Q: The target is an ArnR1-like winged helix-turn-helix domain-containing protein from the TACK group, possibly just one domain of it. Its sequence is: MSVLMDAHLRILRRLERAGPEGVVASELIPDRVAREFVLKYLASKGLIVRRRKFRGERVFITTKGLVLLRDYGDGVT

The starting binder is a nanobody, numbered sequentially along its chain rather than by an antibody scheme: QVQLVESGGGLVQAGGSLRLSCAASGFLSDDTVMAWYRQAPGKEREWVAAIWLRTSIPRYADSVKGRFTISRDNAKNTVYLQMNSLKPEDTAVYYCNVRDADSASDDDDYWGQGTQVTVSA

The two are predicted to dock like this:
Amino acid sequence: MSVLMDAHLRILRRLERAGPEGVVASELIPDRVAREFVLKYLASKGLIVRRRKFRGERVFITTKGLVLLRDYGDGVT
Amino acid sequence: QVQLVESGGGLVQAGGSLRLSCAASGFLSDDTVMAWYRQAPGKEREWVAAIWLRTSIPRYADSVKGRFTISRDNAKNTVYLQMNSLKPEDTAVYYCNVRDADSASDDDDYWGQGTQVTVSA
């Protein structure tokens, strides 16, 4: 998958580092317009899932997202 | 349907060790994240350690890194939490959790009943 930007990879790595709780969407990407644009794109590629809770939206990396990070070399070893 | 049963909790002195087990009944796909959470009296539940089954890569909360190790039995639907160098602040009910990493819904999230860990000073 060669269509990802460095910014997308940084978001995925942060989600991986956050563990199973994911990250609150506004903490992940503070700007509302950029947040919706980026998260919608990543979700459309199956790289994240978005879950809405009382404390706001949380974002989680998917299995496909984890495999993609490994293929970009950060999880090979 | 998946049911989770934790075991291995108990009372231990500070500096001691315990090994928790979480056995899952039913099928777990490789898309599963198995995790340990804990909740102390008067506090919110917090995650402790997790393992993504497809990659087997473990992740830990900062408060337990270097002291706790999560692992899985390759032949079983079982994960373990080896807890070393225990401190009184580790006192909590420890819960096992499974989640489908690819699901936007929490309908398929499962929790165990919890096992008490008490660390005396």
């Amino acid at each position: 998958m060669s269509v990802l930007m460095d910014a997308h990879l940084r978001i995925l790595r942060r989600l991986e580092r956050a563990g199973p709780e994911g990250v609150v969407a506004s903490e992940l990407i503070p700007d509302r317009v950029a947040r919706e644009f980026v998260l919608k794109y990543l979700a459309s590629k199956g790289l994240i899932v978005r879950r809405r809770k009382f404390r706001g939206e949380r974002v989680f990396i998917t299995t496909k997202g984890l495999v993609l990070l490994r293929d970009y070399g950060d999880g090979v070893t | 349907q998946v049911q989770l049963v934790e075991s291995g909790g108990g009372l231990v002195q500070a500096g001691g060790s315990l090994r928790l087990s979480c056995a899952a009944s039913g099928f777990l796909s490789d898309d599963t994240v198995m995790a340990w959470y804990r909740q102390a009296p008067g506090k919110e539940r917090e995650w402790v350690a997790a393992i993504w089954l497809r990659t087997s890569i473990p992740r830990y909360a900062d408060s337990v890194k270097g002291r706790f190790t999560i692992s899985r039995d390759n032949a079983k639907n079982t994960v373990y939490l080896q807890m070393n160098s225990l401190k009184p602040e580790d006192t909590a009910v420890y819960y096992c959790n499974v989640r489908d990493a690819d699901s936007a819904s929490d309908d398929d999230d499962y929790w165990g009943q919890g096992t008490q860990v008490t660390v005396s000073a």

Where do they meet?

A: The target offers a helix end and loop from Glu16 to Glu21, strands carrying Arg51, Lys53 and Phe60, and a helix bearing Thr63, Leu66, Val67 and Arg70. The binder's Ala35, Trp47 and Ala50 gather around target Pro20, CDR2 meets the Thr63 helix, and CDR3 lies along the positively charged strand. All structures and binding outcomes here are computed, and none has been checked by experiment. Each mutant is compared with the incumbent, the best design so far.

Q: What does Arg54 to Ser do in the binder's CDR2?

A: Predicted binding is essentially unchanged, so the starting design stays. Arg54 rests against target Thr63, while serine only grazes it, which suggests that this contact is worth little.

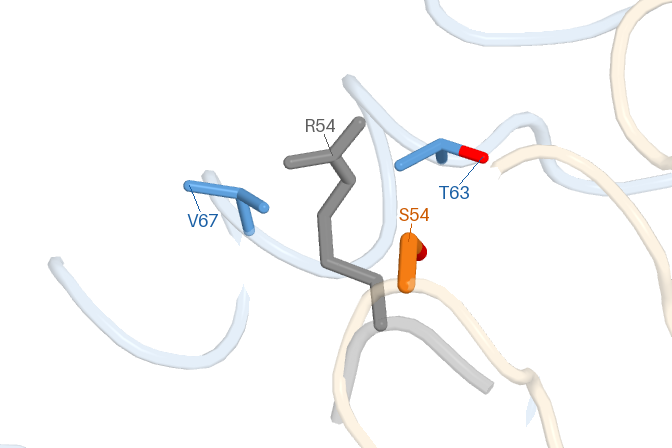
Arg54 to Ser near target Thr63 and Val67, with the old side chain gray, the new one orange and target residues blue. Each close-up shows one of several predicted models, with close polar atoms joined by dashes; the description keeps to bonds found in a majority of the models.

Q: And Thr55 to Leu, next door?

A: This substitution is predicted to improve binding, and the mutant becomes the incumbent. Threonine hardly reaches target Arg70, whereas the longer leucine settles against Thr63 and Val67, probably covering nonpolar surface on that helix. Binder Arg99 also gains a hydrogen bond to the backbone of target Pro20.

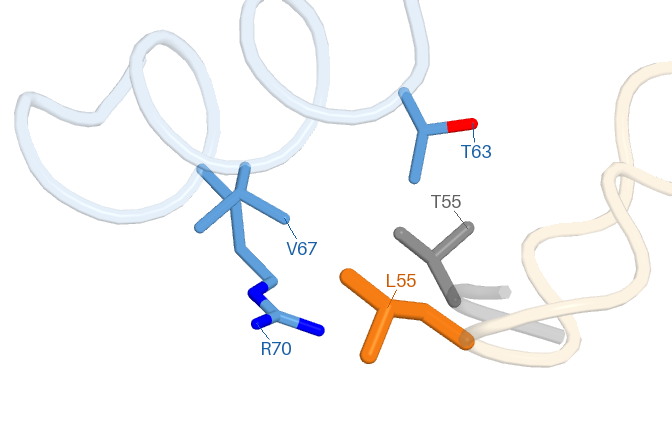
Thr55 to Leu with target Thr63, Val67 and Arg70, the old binder overlaid on the new pose.

Q: What about Leu55 to Glu?

A: It is predicted to improve binding greatly, so Glu55 is carried forward. Glutamate keeps the contacts with target Thr63 and Val67 and adds a salt bridge to Arg70. A long side chain with a polar tip seems to suit a helix where nonpolar surface adjoins an exposed charge. The gain comes even though binder Arg99 stops packing on target Arg51 and binder Asp102 loses its hydrogen bond to the Thr63 backbone.

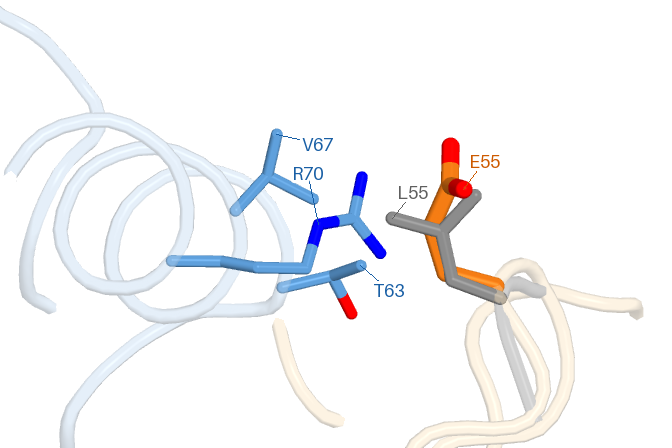
Leu55 to Glu beside target Thr63, Val67 and Arg70.

Q: How does Glu55 to Gly fare?

A: The mutant is predicted to impair binding severely, and Glu55 stays. With no side chain, the position loses Thr63, Val67 and Arg70 and has no stable contact with the target. Glycine may also loosen the loop.

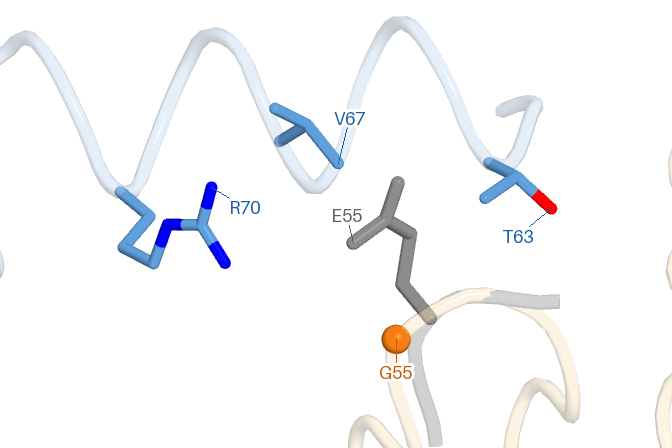
Glu55 to Gly beside target Thr63, Val67 and Arg70.

Q: In CDR3, what comes of Ala101 to Tyr?

A: Tyrosine is predicted to impair binding and is not kept. Alanine only brushes target Val49, Ile61, Thr62 and Thr63. Tyrosine lies against Val49 and Phe60 and forms a backbone hydrogen bond with Arg51, but the rest of the interface shifts. Binder Tyr37 and Trp52 gain hydrogen bonds, while binder Trp47 loses its packing on target Glu21 and binder Asp106 loses its salt bridge to Lys53. Accommodating the ring apparently costs more than it returns.

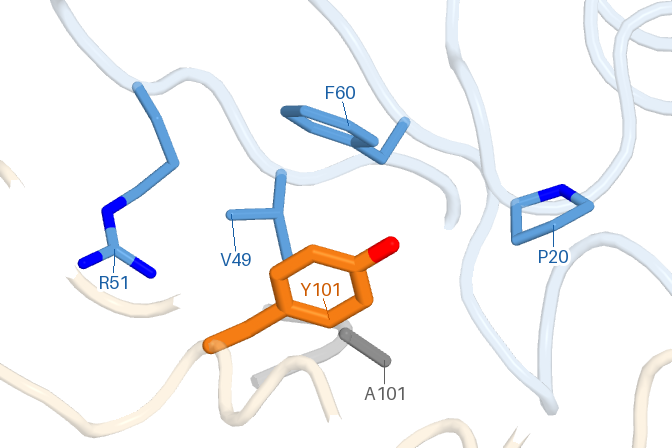
Ala101 to Tyr with target Pro20, Val49, Arg51 and Phe60, the old binder overlaid on the new pose.

Q: What happens with Arg54 to Ala?

A: Binding is predicted to stay about level, and the incumbent remains. Like serine, alanine gives up most of the contact with target Thr63 at no evident cost.

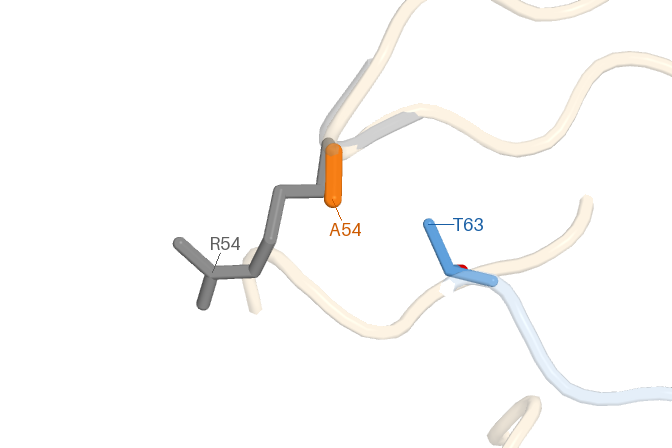
Arg54 to Ala next to target Thr63.

Q: And Arg99 to His, in CDR3?

A: This is predicted to impair binding drastically, so Arg99 stays. The arginine sits near the like charge of target Arg51, but it also hydrogen bonds to the Pro20 backbone and leans on Phe60. With histidine, the binder has no reliable modelled placement, so its contacts cannot be read. Arginine's reach may be what links these two parts of the site.

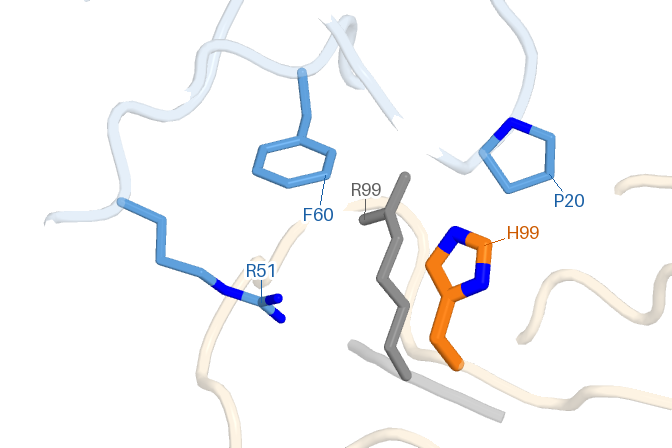
Arg99 to His among target Pro20, Arg51 and Phe60.

Q: What does Arg54 to Ile give?

A: It is predicted to impair binding sharply and is set aside. Isoleucine touches target Val67 as well as Thr63, and binder Asp102 regains hydrogen bonds to Thr63, yet binder Glu55 loses its packing on both helix residues. Since serine and alanine are tolerated, the likely trouble is branched bulk near the backbone crowding out its neighbor.

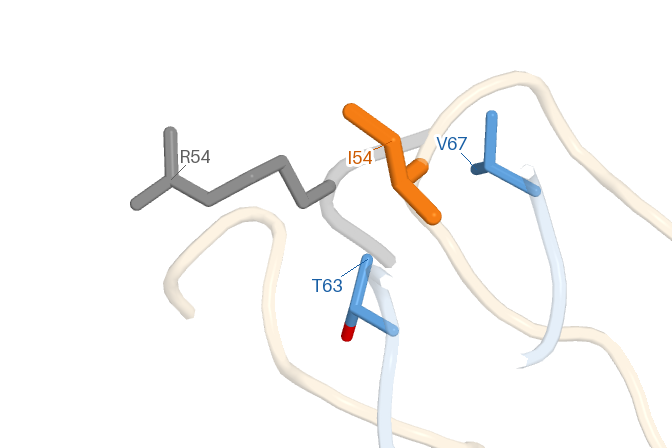
Arg54 to Ile against target Thr63 and Val67.

Q: How about Asp106 to Glu in CDR3?

A: The substitution is predicted to impair binding, leaving Asp106 in place. Both acids form a salt bridge with target Lys53. Glutamate also presses on Arg51, and binder Asp100 loses its backbone hydrogen bond to that residue. The extra length may disturb how the loop lies along the strand.

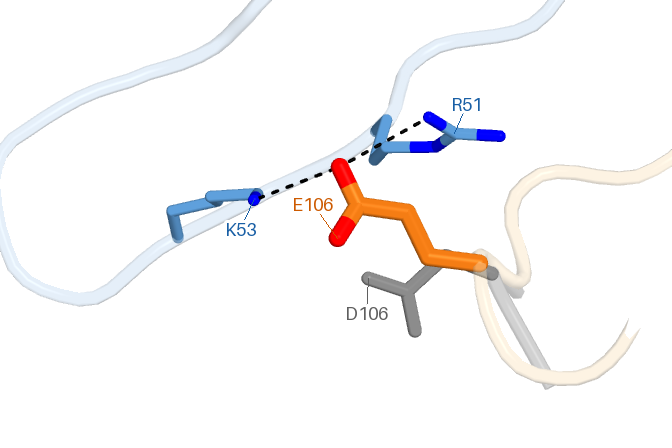
Asp106 to Glu with target Arg51 and Lys53.

Q: What is the effect of Ala101 to Glu?

A: Glutamate is predicted to improve binding, and this mutant takes over as incumbent. Where alanine makes only glancing contact, Glu101 fits against target Thr62 and Thr63 and hydrogen bonds to both the backbone and side chain of Thr63. Binder Asp106 gains a salt bridge to Arg51 too. The start of a helix exposes backbone NH groups, which plausibly welcome a flexible carboxylate in a way they cannot welcome tyrosine's ring.

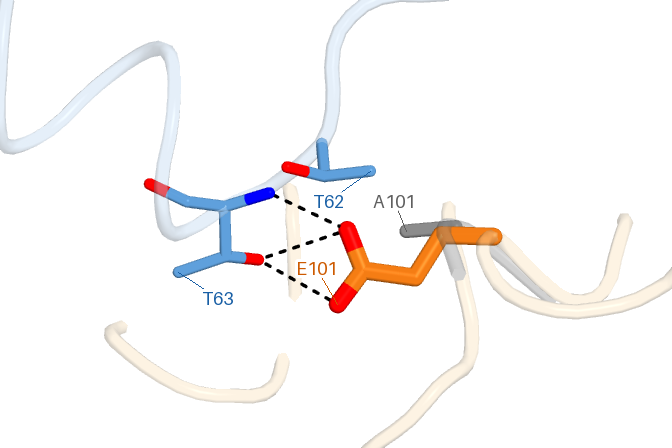
Ala101 to Glu at target Thr62 and Thr63.

Q: And Ala104 to Pro, in the same loop?

A: Proline is predicted to impair binding, so alanine stays. Either residue only skims the target strand around Arg51, and the main changes lie elsewhere. Binder Tyr37 gains a hydrogen bond to target Glu21 but leaves Pro20, Trp47 loses its hydrogen bond to the Ala18 backbone, and Arg99 comes off Phe60. A stiffened loop may shift the whole binder.

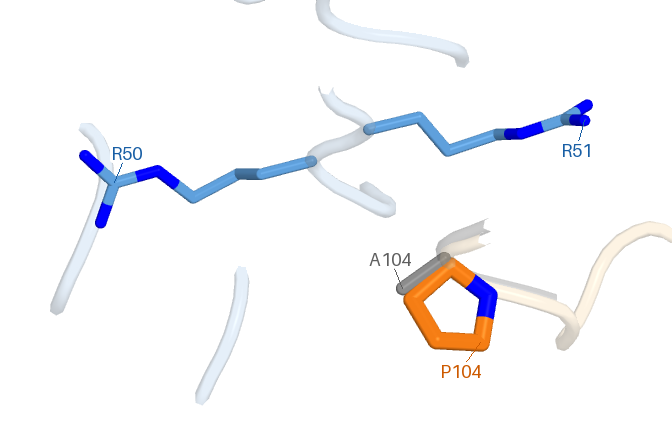
Ala104 to Pro near target Arg50 and Arg51.

Q: What does Arg54 to Ala do with Glu101 present?

A: Again predicted binding hardly moves, and Arg54 is retained. Alanine now rests on target Thr63 as arginine does. Binder Arg99 loses its hydrogen bond to the Pro20 backbone, so that bond alone probably does not explain arginine's importance at 99.

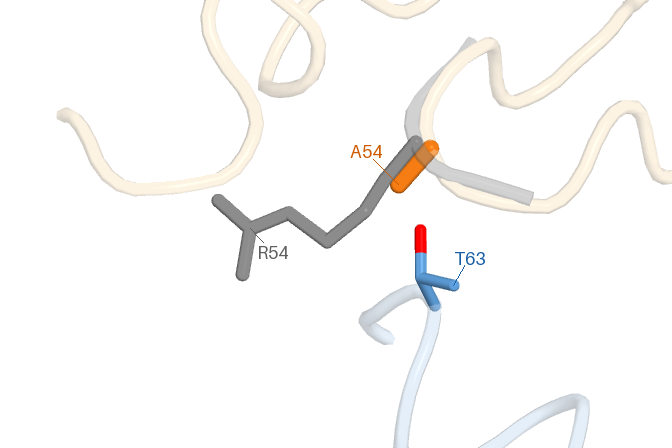
Arg54 to Ala beside target Thr63.

Q: What follows from Arg59 to His in CDR2?

A: The mutant is predicted to impair binding and is dropped. In the incumbent, Arg59 lies against target Glu16 and forms a salt bridge with it. Histidine keeps the contact but substitutes a hydrogen bond to the Glu16 backbone. Shorter and mostly uncharged, it is presumably a poorer partner for the acid.

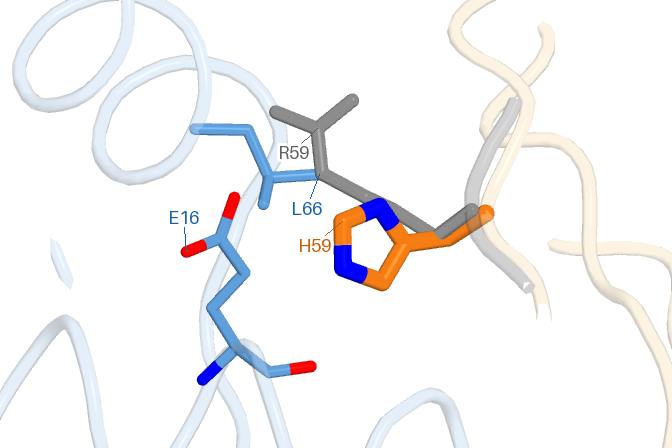
Arg59 to His with target Glu16 and Leu66.

Q: And Glu55 to Gln?

A: This is predicted to leave binding much the same, so Glu55 stays. In the current incumbent, Glu55 packs only on target Thr63, without its earlier salt bridge to Arg70, and glutamine does likewise. Binder Asp106 loses its bridge to Arg51 with no clear penalty. At this stage, length and polarity seem to matter more at 55 than charge.

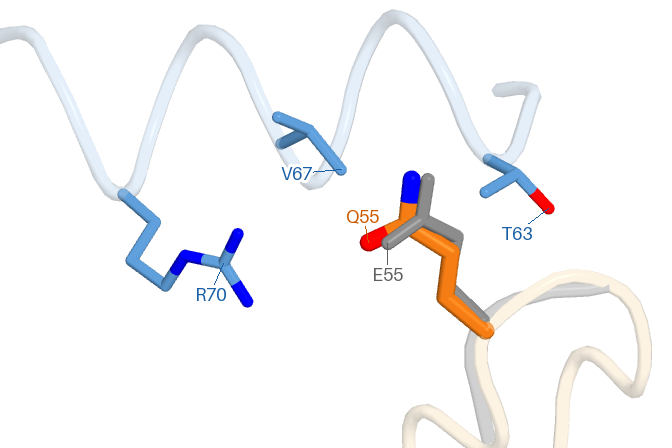
Glu55 to Gln near target Thr63, Val67 and Arg70.

Q: What about Pro58 to Ile in CDR2?

A: No appreciable change in binding is predicted, and the incumbent holds. Neither residue makes lasting contact with the target, which fits the neutral result.

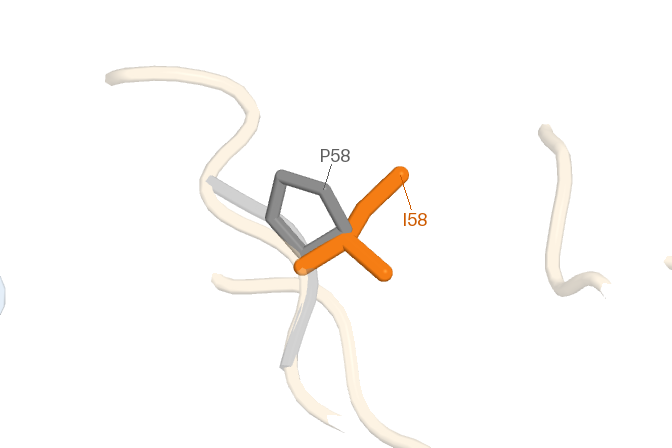
Pro58 to Ile, with no target residue close enough to be drawn.

Q: How does Trp52 to Leu fare in that loop?

A: Leucine is predicted to impair binding heavily, and Trp52 stays. The tryptophan spans target Gly19, Pro20 and Leu66, whereas the mutant yields no dependable pose. Leucine is also nonpolar, but probably too small to cover both loop and helix.

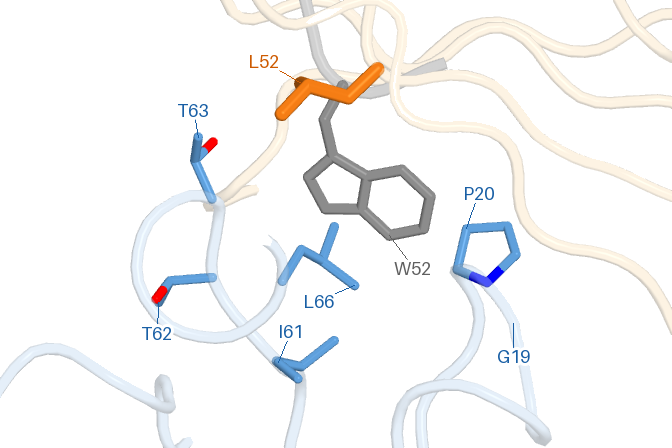
Trp52 to Leu among target Gly19, Pro20, Ile61, Thr62, Thr63 and Leu66.

Q: Which design is best overall?

A: The one carrying Thr55 to Glu and Ala101 to Glu. It is predicted to bind far better than the start, with a confidently modelled interface. Its sequence is: QVQLVESGGGLVQAGGSLRLSCAASGFLSDDTVMAWYRQAPGKEREWVAAIWLRESIPRYADSVKGRFTISRDNAKNTVYLQMNSLKPEDTAVYYCNVRDEDSASDDDDYWGQGTQVTVSA

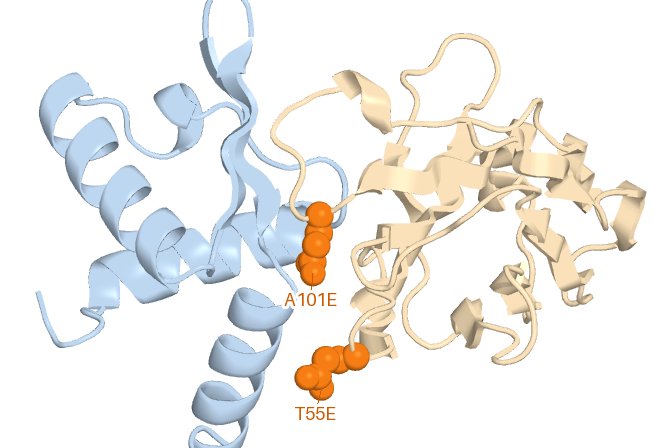
The whole final complex, with the target pale blue, the binder pale orange and the side chains that differ from the start as orange spheres.

Q: What does this target want from a binder?

A: The predictions favor a nonpolar cradle around target Gly19 and Pro20, with a large aromatic at binder position 52 reaching across to Leu66. Ala35, Tyr37, Trp47 and Ala50 complete that cradle, though no substitution tests them. On the Thr63 helix, the predictions favor glutamate at 101 to accept hydrogen bonds and a long polar side chain, glutamate or glutamine, at 55. They favor arginine at 59 opposite target Glu16 and at 99 between Pro20 and Phe60. Along the basic strand, CDR3 supplies backbone hydrogen bonds to Arg51 and acids at 106 and 109, with aspartate preferred to glutamate at 106.

Position 58 tolerates isoleucine, and 54 tolerates small residues. The predictions disfavor branched bulk at 54, glycine at 55, tyrosine at 101, proline at 104, and shorter replacements for Trp52, Arg59 or Arg99. New contacts tend to be favored when they leave the neighboring ones in place.